The target was a DUF1801 domain-containing protein from an Ignavibacteria bacterium, or possibly one domain of it: METKTTTIDQYLKTVDADKRRVLEDIRSSIRALVPDAVECINYGVPTFKLNGKNLIHFAAAKNHCSLFPGPGAIAAFSEELTAFATSKGTIRFTVESPLPKSLVRKIVKHLVEKTSSRA

The starting binder was a nanobody of 118 residues: QVQLVEYGGGSVQAGGYLRLSCVASGSVSSIFYQGWYRQAPGKERELVASILSFGSTEYADSVKGRFTISRDNAKNTVYLQMNSLKPEDTAVYYCAAVTSSNFDGPYWGQGTQVTVSS

The predicted pose of the binder on its target:
């Protein structure tokens, strides 16, 4: 094992305290909604897998945080996401303008339905 | 769809240096992760170095201090500068890219041979 971060706990220890708190809130929401999801680090970022398949990812950057729910979820929630910078597959947010908990929950539920139907 | 092409492989004596390039084309704006992997005969492919779109890098312990990964966004090119090369670095080196829209599998280049003789 050659990497410095192999768990989401280890990853979050490397993140500034304000960003860590915001990302911990997202992590906790996902764990509560999807207790069967498994945590890991995939391609350098925190990842939840459900039934062996990637469900959702998130990360801290220097000046923002990102949620990676995939392009389908971003299209489905485009109206709710108008206040946030988005690109194909990525939602950017900040400590000062975090994603609302209710929106994170809706996105995760949407992804669970998609992952279950593709099992 | 993303295509990756590696350049810069070759033969060098121990203690030498090489610089690999990986040029990406296609839907490059969604690339989130790029990495260099290597595979020696009879061994599994292993991560050598990786770089995220926002600049974070990671290195295998065996190459720390000797190899440097960097990215030129204007050219959609990722580099691997390999210094103080050892015979143990001999392998086929592969460039990989992962897009933010599809974390399930990386795109791979064809590979480039690096041979380090003593």

Everything said here about structure and binding comes from computed predictions, with nothing measured. Residues are numbered sequentially along each chain, not by an antibody scheme.

The site on the target combined strand residues, including Val45, Asn54, His57 and Phe68, with loops carrying Tyr43, Lys88 and Thr90 and a helix carrying Pro71. The nanobody met it mostly through CDR3, its third binding loop. From CDR1, Phe32 lay against target Val45 and Tyr33 against target Tyr43, while Phe54 of CDR2 touched target Ala61. Each design was made from the current lead, the best design up to that point, beginning with the starting nanobody.

The first change was Asp104→His in CDR3, where the aspartate had formed a hydrogen bond with target Asn54. The design ranked lower than the start. Histidine found no lasting partner and the binder shifted, parting its Phe32 from target Val45 and breaking the bond from its Ser100 to target Thr90. A compact hydrogen-bond acceptor probably helped hold the loop in place.

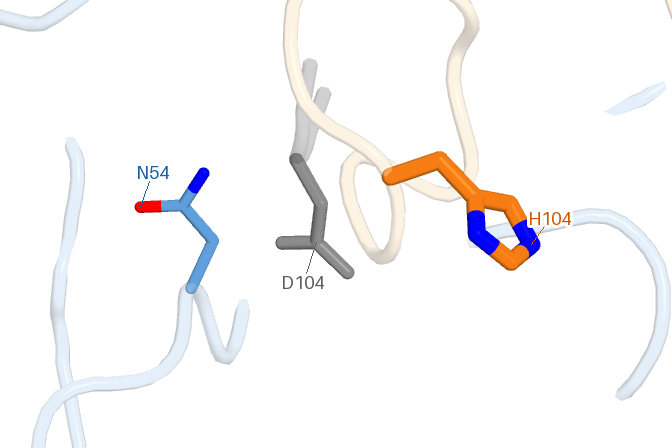
Asp104→His beside target Asn54, with the old side chain in gray, the new one in orange and the target in blue. Throughout, dashed lines are the polar contacts of just the one model drawn; the text follows the consensus of the predictions, so the two can differ.

Ser101→Tyr, Phe103→Leu and Pro106→Ile were made together in CDR3. Ser101 had touched target Pro71, and Pro106 had grazed target Tyr43. Phe103 had rested against target Val45, His57 and Phe68, with its backbone hydrogen-bonded to target Asn54. Predicted affinity fell sharply. The binder could no longer be placed reliably, so there were no new contacts to read, and the loss could not be assigned to any one change.

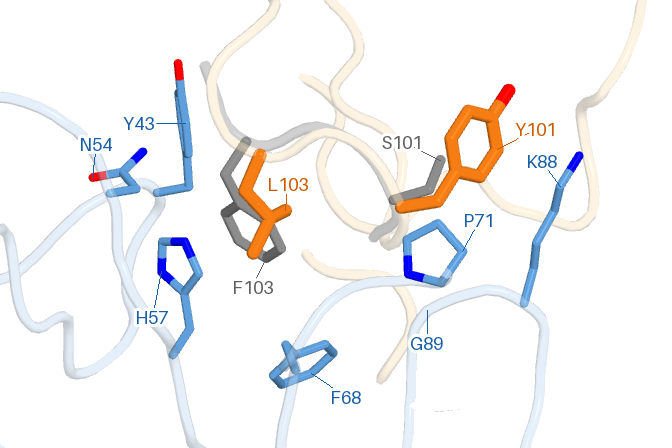
Phe103→Leu and Ser101→Tyr, with target residues including His57, Phe68 and Pro71.

In CDR1, Tyr33→Val replaced a ring that had lain against target Tyr43. This design came out far behind the start in the prediction, and its position on the target was uncertain. A short, branched valine presumably could not supply the reach or the broad face of an aromatic side chain.

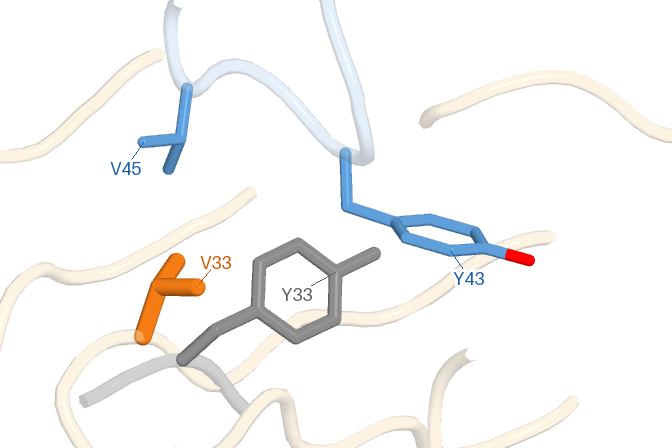
Tyr33→Val, with target Tyr43 and Val45.

Phe103→Gln put a polar amide where the binder's ring had met target Val45, His57 and Phe68. The design ranked lower. In a shifted pose, glutamine touched target Lys53 and hydrogen-bonded to target Thr115, while its backbone bonded to that of target Asn54. Binder Phe32 reached target His57, but Ser100 lost its bonds to target Lys88 and Thr90, and Ser101 left target Pro71. The ring had apparently been anchoring its neighbours in the loop.

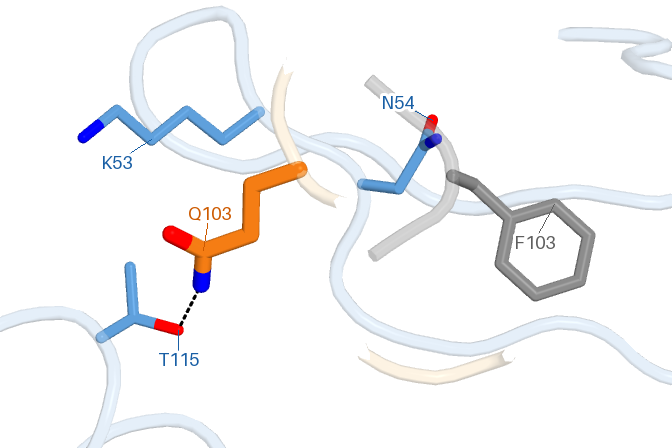
Phe103→Gln near target Lys53, Asn54 and Thr115, with the old binder overlaid on the new pose.

Phe103→Asn exchanged the same ring for a shorter amide. Predicted affinity fell relative to the start. Asparagine only brushed target Asn54, and the binder moved, again losing the Ser100 hydrogen bonds and the Ser101 contact. Its Phe32 and Phe54 settled on target His57 and Phe68 respectively, which seemingly did not make up for the missing ring.

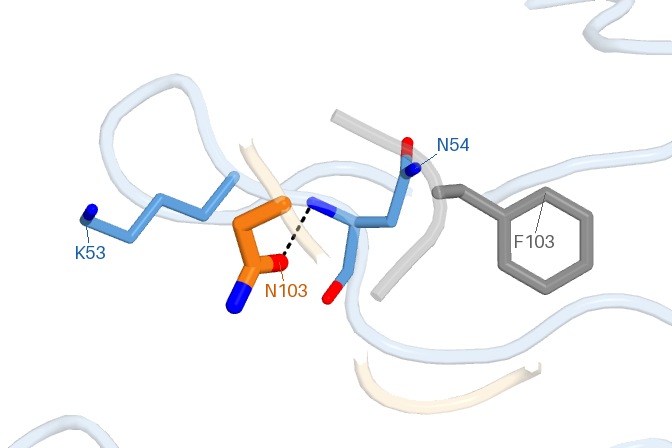
Phe103→Asn near target Lys53 and Asn54, with the old binder overlaid on the new pose.

Ser100→Tyr enlarged a CDR3 residue that had touched target Phe68 and hydrogen-bonded to target Thr90 and the backbone of target Lys88. The design ranked far lower, and no dependable binding arrangement emerged. Serine probably occupied a space too tight for a ring.

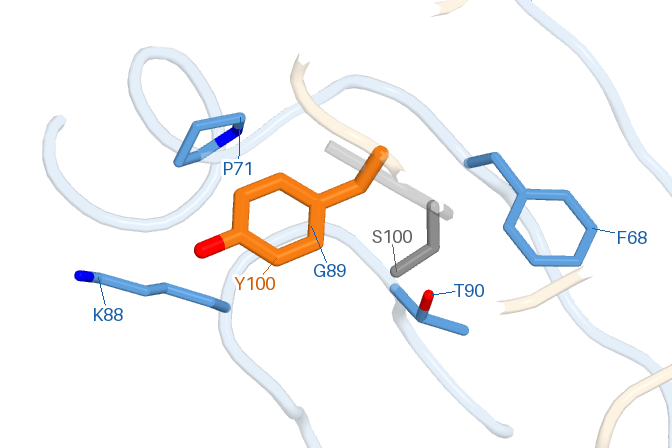
Ser100→Tyr, with target residues including Phe68, Lys88 and Thr90.

One position along, Ser101→Tyr was made alone, at the serine that had touched target Pro71. It came out ahead in the prediction and became the current lead. Tyrosine kept that contact and also lay against target Lys88, likely because a ring can cover both a proline and the hydrocarbon part of a lysine. This change alone therefore did not explain the earlier triple design's decline.

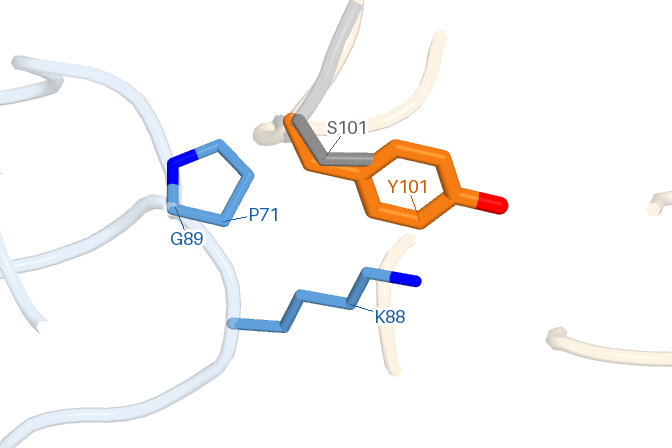
Ser101→Tyr, with target Pro71, Lys88 and Gly89.

With Tyr101 carried forward, Val98→Phe altered a CDR3 residue that had sat against target Tyr43. Predicted affinity fell steeply, and the binder had no trustworthy placement. Since binder Tyr33 already leaned on the same tyrosine, another ring may have crowded the spot.

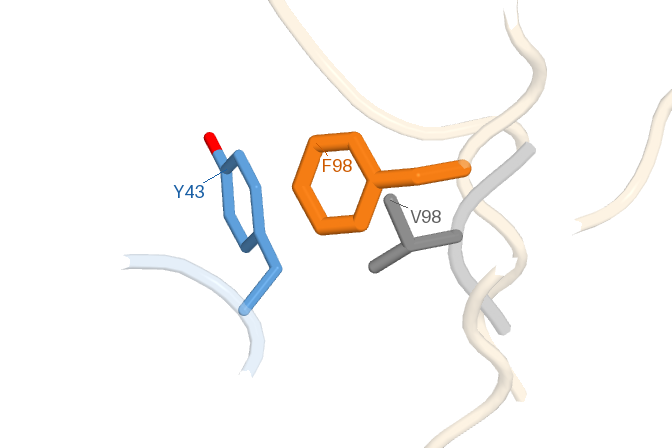
Val98→Phe beside target Tyr43.

Ser100→Thr added a methyl group to a serine that, in the current lead, touched target Phe68 and bonded to target Thr90. The design came out about level in the prediction, and serine stayed. Threonine preserved those contacts and bonded to the backbone of target Lys88, while binder Leu52 met target Gly44. A small side chain that retained the hydroxyl seemed acceptable, though the added contacts brought no clear gain.

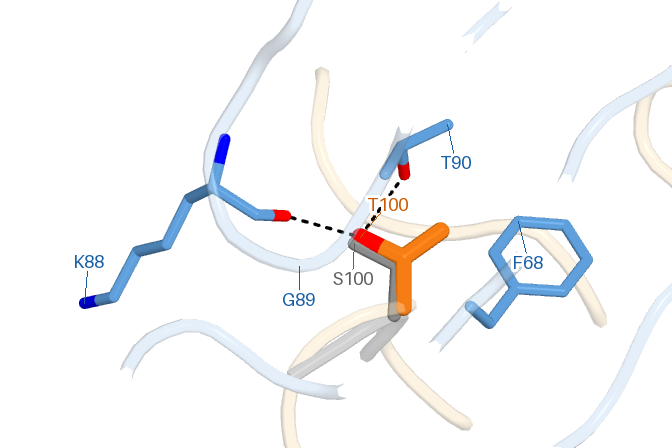
Ser100→Thr, with target Phe68, Lys88, Gly89 and Thr90.

Phe103→Asp introduced a negative charge in place of the ring lying on target Val45, His57 and Phe68. It ranked far below the current lead. Aspartate made only a backbone hydrogen bond to target Asn54, and the binder slid so that its Phe32 and Leu52 covered the vacated patch. Binder Ser100 and Asp104 lost their bonds to target Thr90 and Asn54, and Tyr101 left target Lys88. Burying a charge on this largely nonpolar surface was probably even costlier than burying an amide.

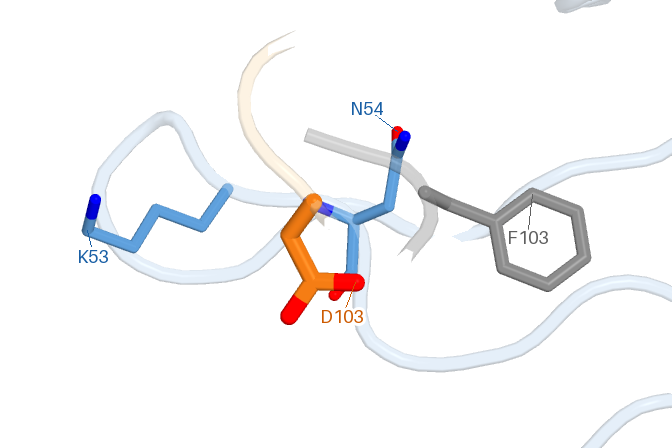
Phe103→Asp near target Lys53 and Asn54, with the old binder overlaid on the new pose.

Back in CDR1, Phe32→Leu replaced a ring that touched target Tyr43 and Val45 in the current lead. Predicted affinity rose, and the change was kept alongside Tyr101. Leucine lay against target Phe68 instead. The smaller, more flexible side chain may have fitted this part of the hydrophobic surface more comfortably.

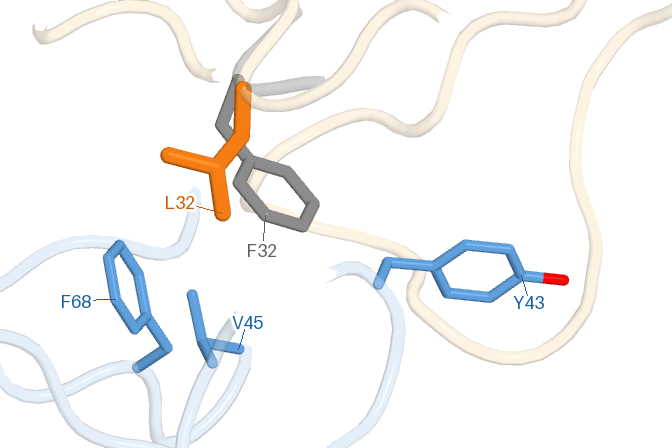
Phe32→Leu, with target Tyr43, Val45 and Phe68.

Leu32→Gly then removed the side chain that touched target Phe68. The design came out far behind in the prediction. Glycine made no consistent contact, although binder Glu58 gained a hydrogen bond to target Thr5. The position seemed to need some hydrophobic bulk, and glycine may also have loosened the loop.

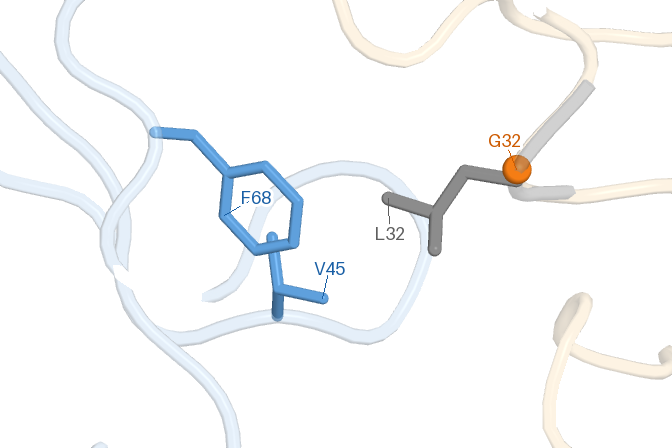
Leu32→Gly, with target Val45 and Phe68.

Phe103→Tyr added a hydroxyl to the binder ring that met target Val45, His57 and Phe68. Predicted affinity fell a long way. Tyrosine still touched target Val45 and His57 and made backbone hydrogen bonds to target Asn42 and Asn54, but it no longer lay on target Phe68. The patch probably had no good place for a polar tip, so being aromatic was not enough.

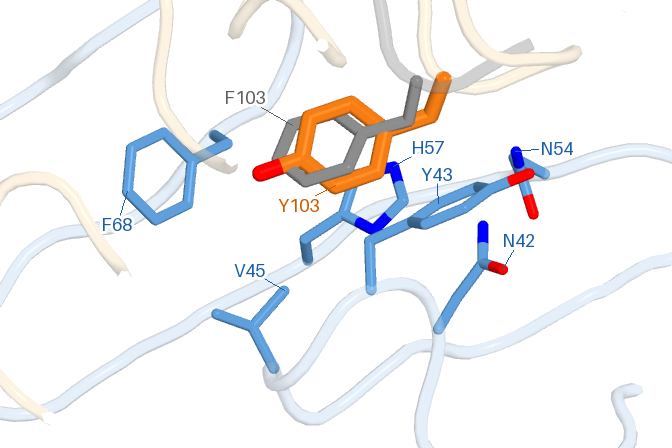
Phe103→Tyr, with target residues including Asn42, Val45, His57 and Phe68.

Tyr101→Asp put an acid where the binder's ring had covered target Pro71 and Lys88. This design ranked lower than the current lead. Aspartate touched the same residues and even formed a salt bridge with the lysine. Charge pairs near a surface compete with water, and this one was probably worth less than the ring's broad contact.

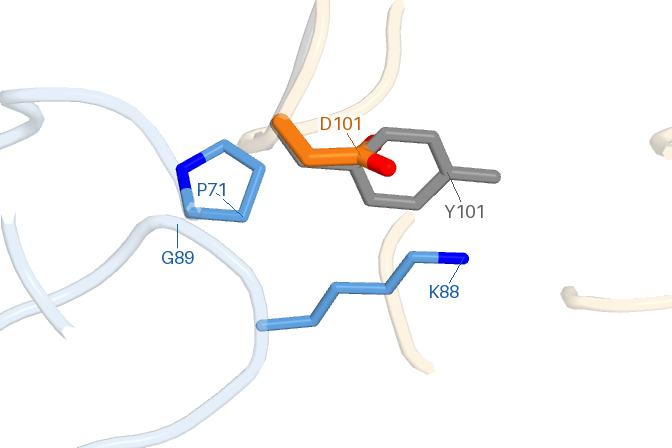
Tyr101→Asp, with target Pro71, Lys88 and Gly89.

Tyr33→Trp in CDR1 was combined with Thr99→Leu and Gly105→Tyr in CDR3. Tyr33 had rested on target Tyr43, Gly105 had only skimmed it, and Thr99 had no regular partner on the target. The design ranked higher and became the current lead, with all three changes retained. Tryptophan stayed on target Tyr43, while neither Leu99 nor Tyr105 held a contact with the target. Binder Leu52 gained target Val45, but Ser100 lost its bond to the backbone of target Lys88, and Phe103 its backbone bond to target Asn54. A wider ring or a reshaped CDR3 could have helped, but no design separated their effects.

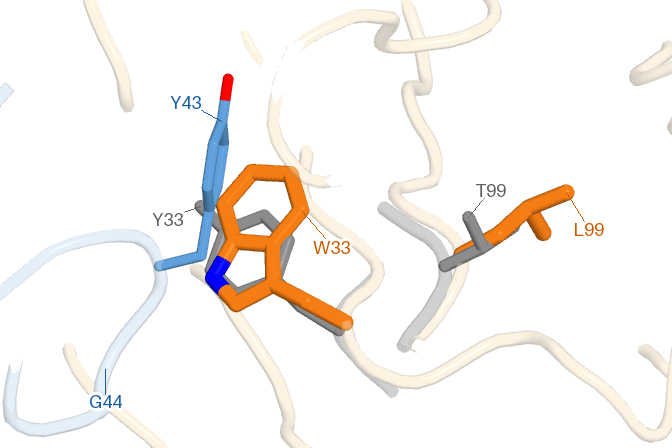
Tyr33→Trp and Thr99→Leu, with target Tyr43 and Gly44.

Another combination joined Leu52→Met in CDR2 with Ser100→His and Phe103→Trp. Leu52 had touched target Gly44 and Val45, Ser100 target Phe68, and Phe103 target Val45, His57 and Phe68. In the prediction it came out far behind. Methionine kept only target Val45. Histidine added contacts along the target loop from Lys88 to Thr90, including hydrogen bonds, and tryptophan added target Tyr43. These richer contacts did not explain the decline, and no single change could be blamed.

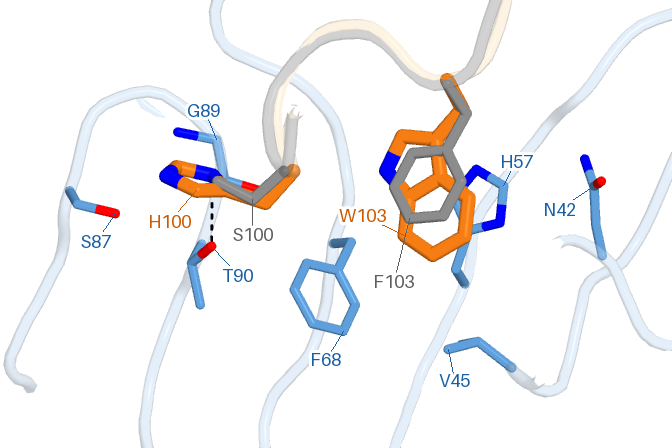
Phe103→Trp and Ser100→His, with target residues including Val45, His57, Phe68 and Thr90.

Ser100→Ile placed a branched hydrocarbon at the serine next to target Phe68. Predicted affinity fell heavily. Isoleucine touched target Phe68 and Thr90, but binder Phe103 lost its own hold on Phe68. Given that threonine had been tolerated, the likely trouble was the extra bulk, the missing hydroxyl or both.

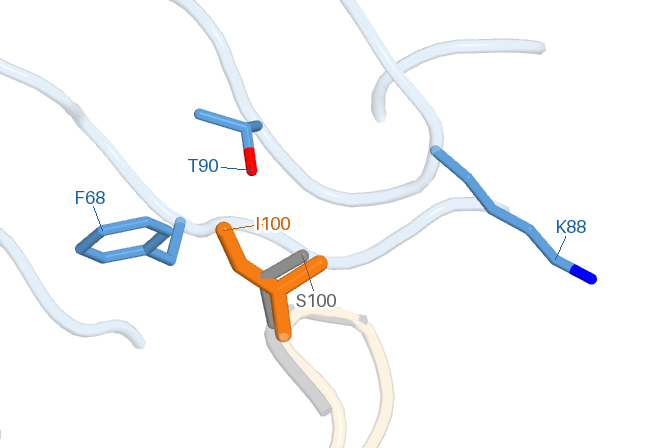
Ser100→Ile, with target Phe68, Lys88 and Thr90.

Leu52→Phe substituted a ring for the leucine lying against target Gly44 and Val45. The design ranked much lower. Phenylalanine touched the same residues, so the contacts offered no explanation, though a rigid ring may have fitted poorly so near the target's backbone.

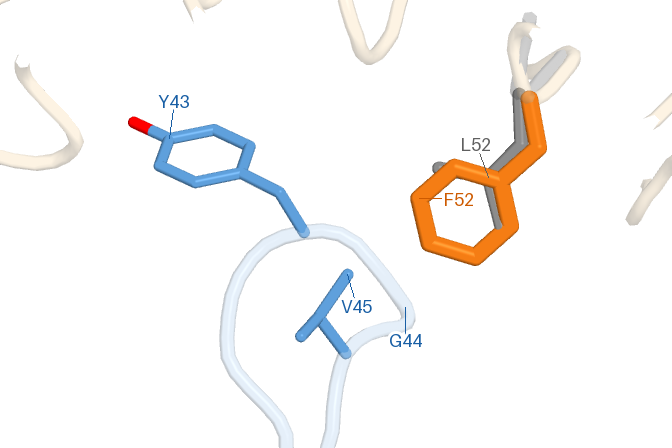
Leu52→Phe, with target Tyr43, Gly44 and Val45.

The best design overall carried Phe32→Leu, Tyr33→Trp, Thr99→Leu, Ser101→Tyr and Gly105→Tyr. It ranked far higher than the start, and its interface was predicted with confidence.

Its sequence was: QVQLVEYGGGSVQAGGYLRLSCVASGSVSSILWQGWYRQAPGKERELVASILSFGSTEYADSVKGRFTISRDNAKNTVYLQMNSLKPEDTAVYYCAAVLSYNFDYPYWGQGTQVTVSS

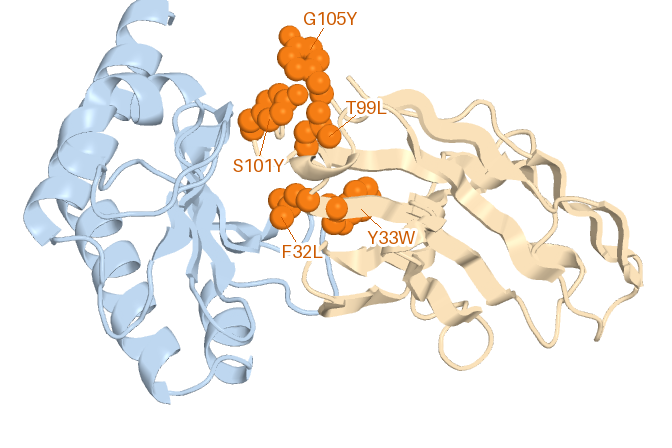
The whole final complex, with the target in pale blue, the binder in pale orange and the side chains that differ from the start as orange spheres.

Against this target, the predictions favored closely fitted hydrophobic contacts around target Tyr43, Val45, His57 and Phe68. Binder position 103 did best with phenylalanine, ahead of amides, an acid and even tyrosine. Leucine was preferred at binder position 32, on target Phe68, and at 52, on target Gly44 and Val45. Target Tyr43 was best met by a large aromatic residue at binder position 33 and a compact valine at 98.

Around that core, the predictions favored a small hydroxyl-bearing residue at binder position 100, tyrosine at 101 across target Pro71 and Lys88, and aspartate at 104 facing target Asn54. In the final model, binder Phe54 also touched target Ala59 and Ala61, and binder Asp61 formed a salt bridge with target Lys4, but neither position was varied. The changes to avoid, by these predictions, were polar groups at binder position 103, added bulk at 52 or 98, anything much larger than threonine at 100, and side chains too small to reach the target at 32 or 33.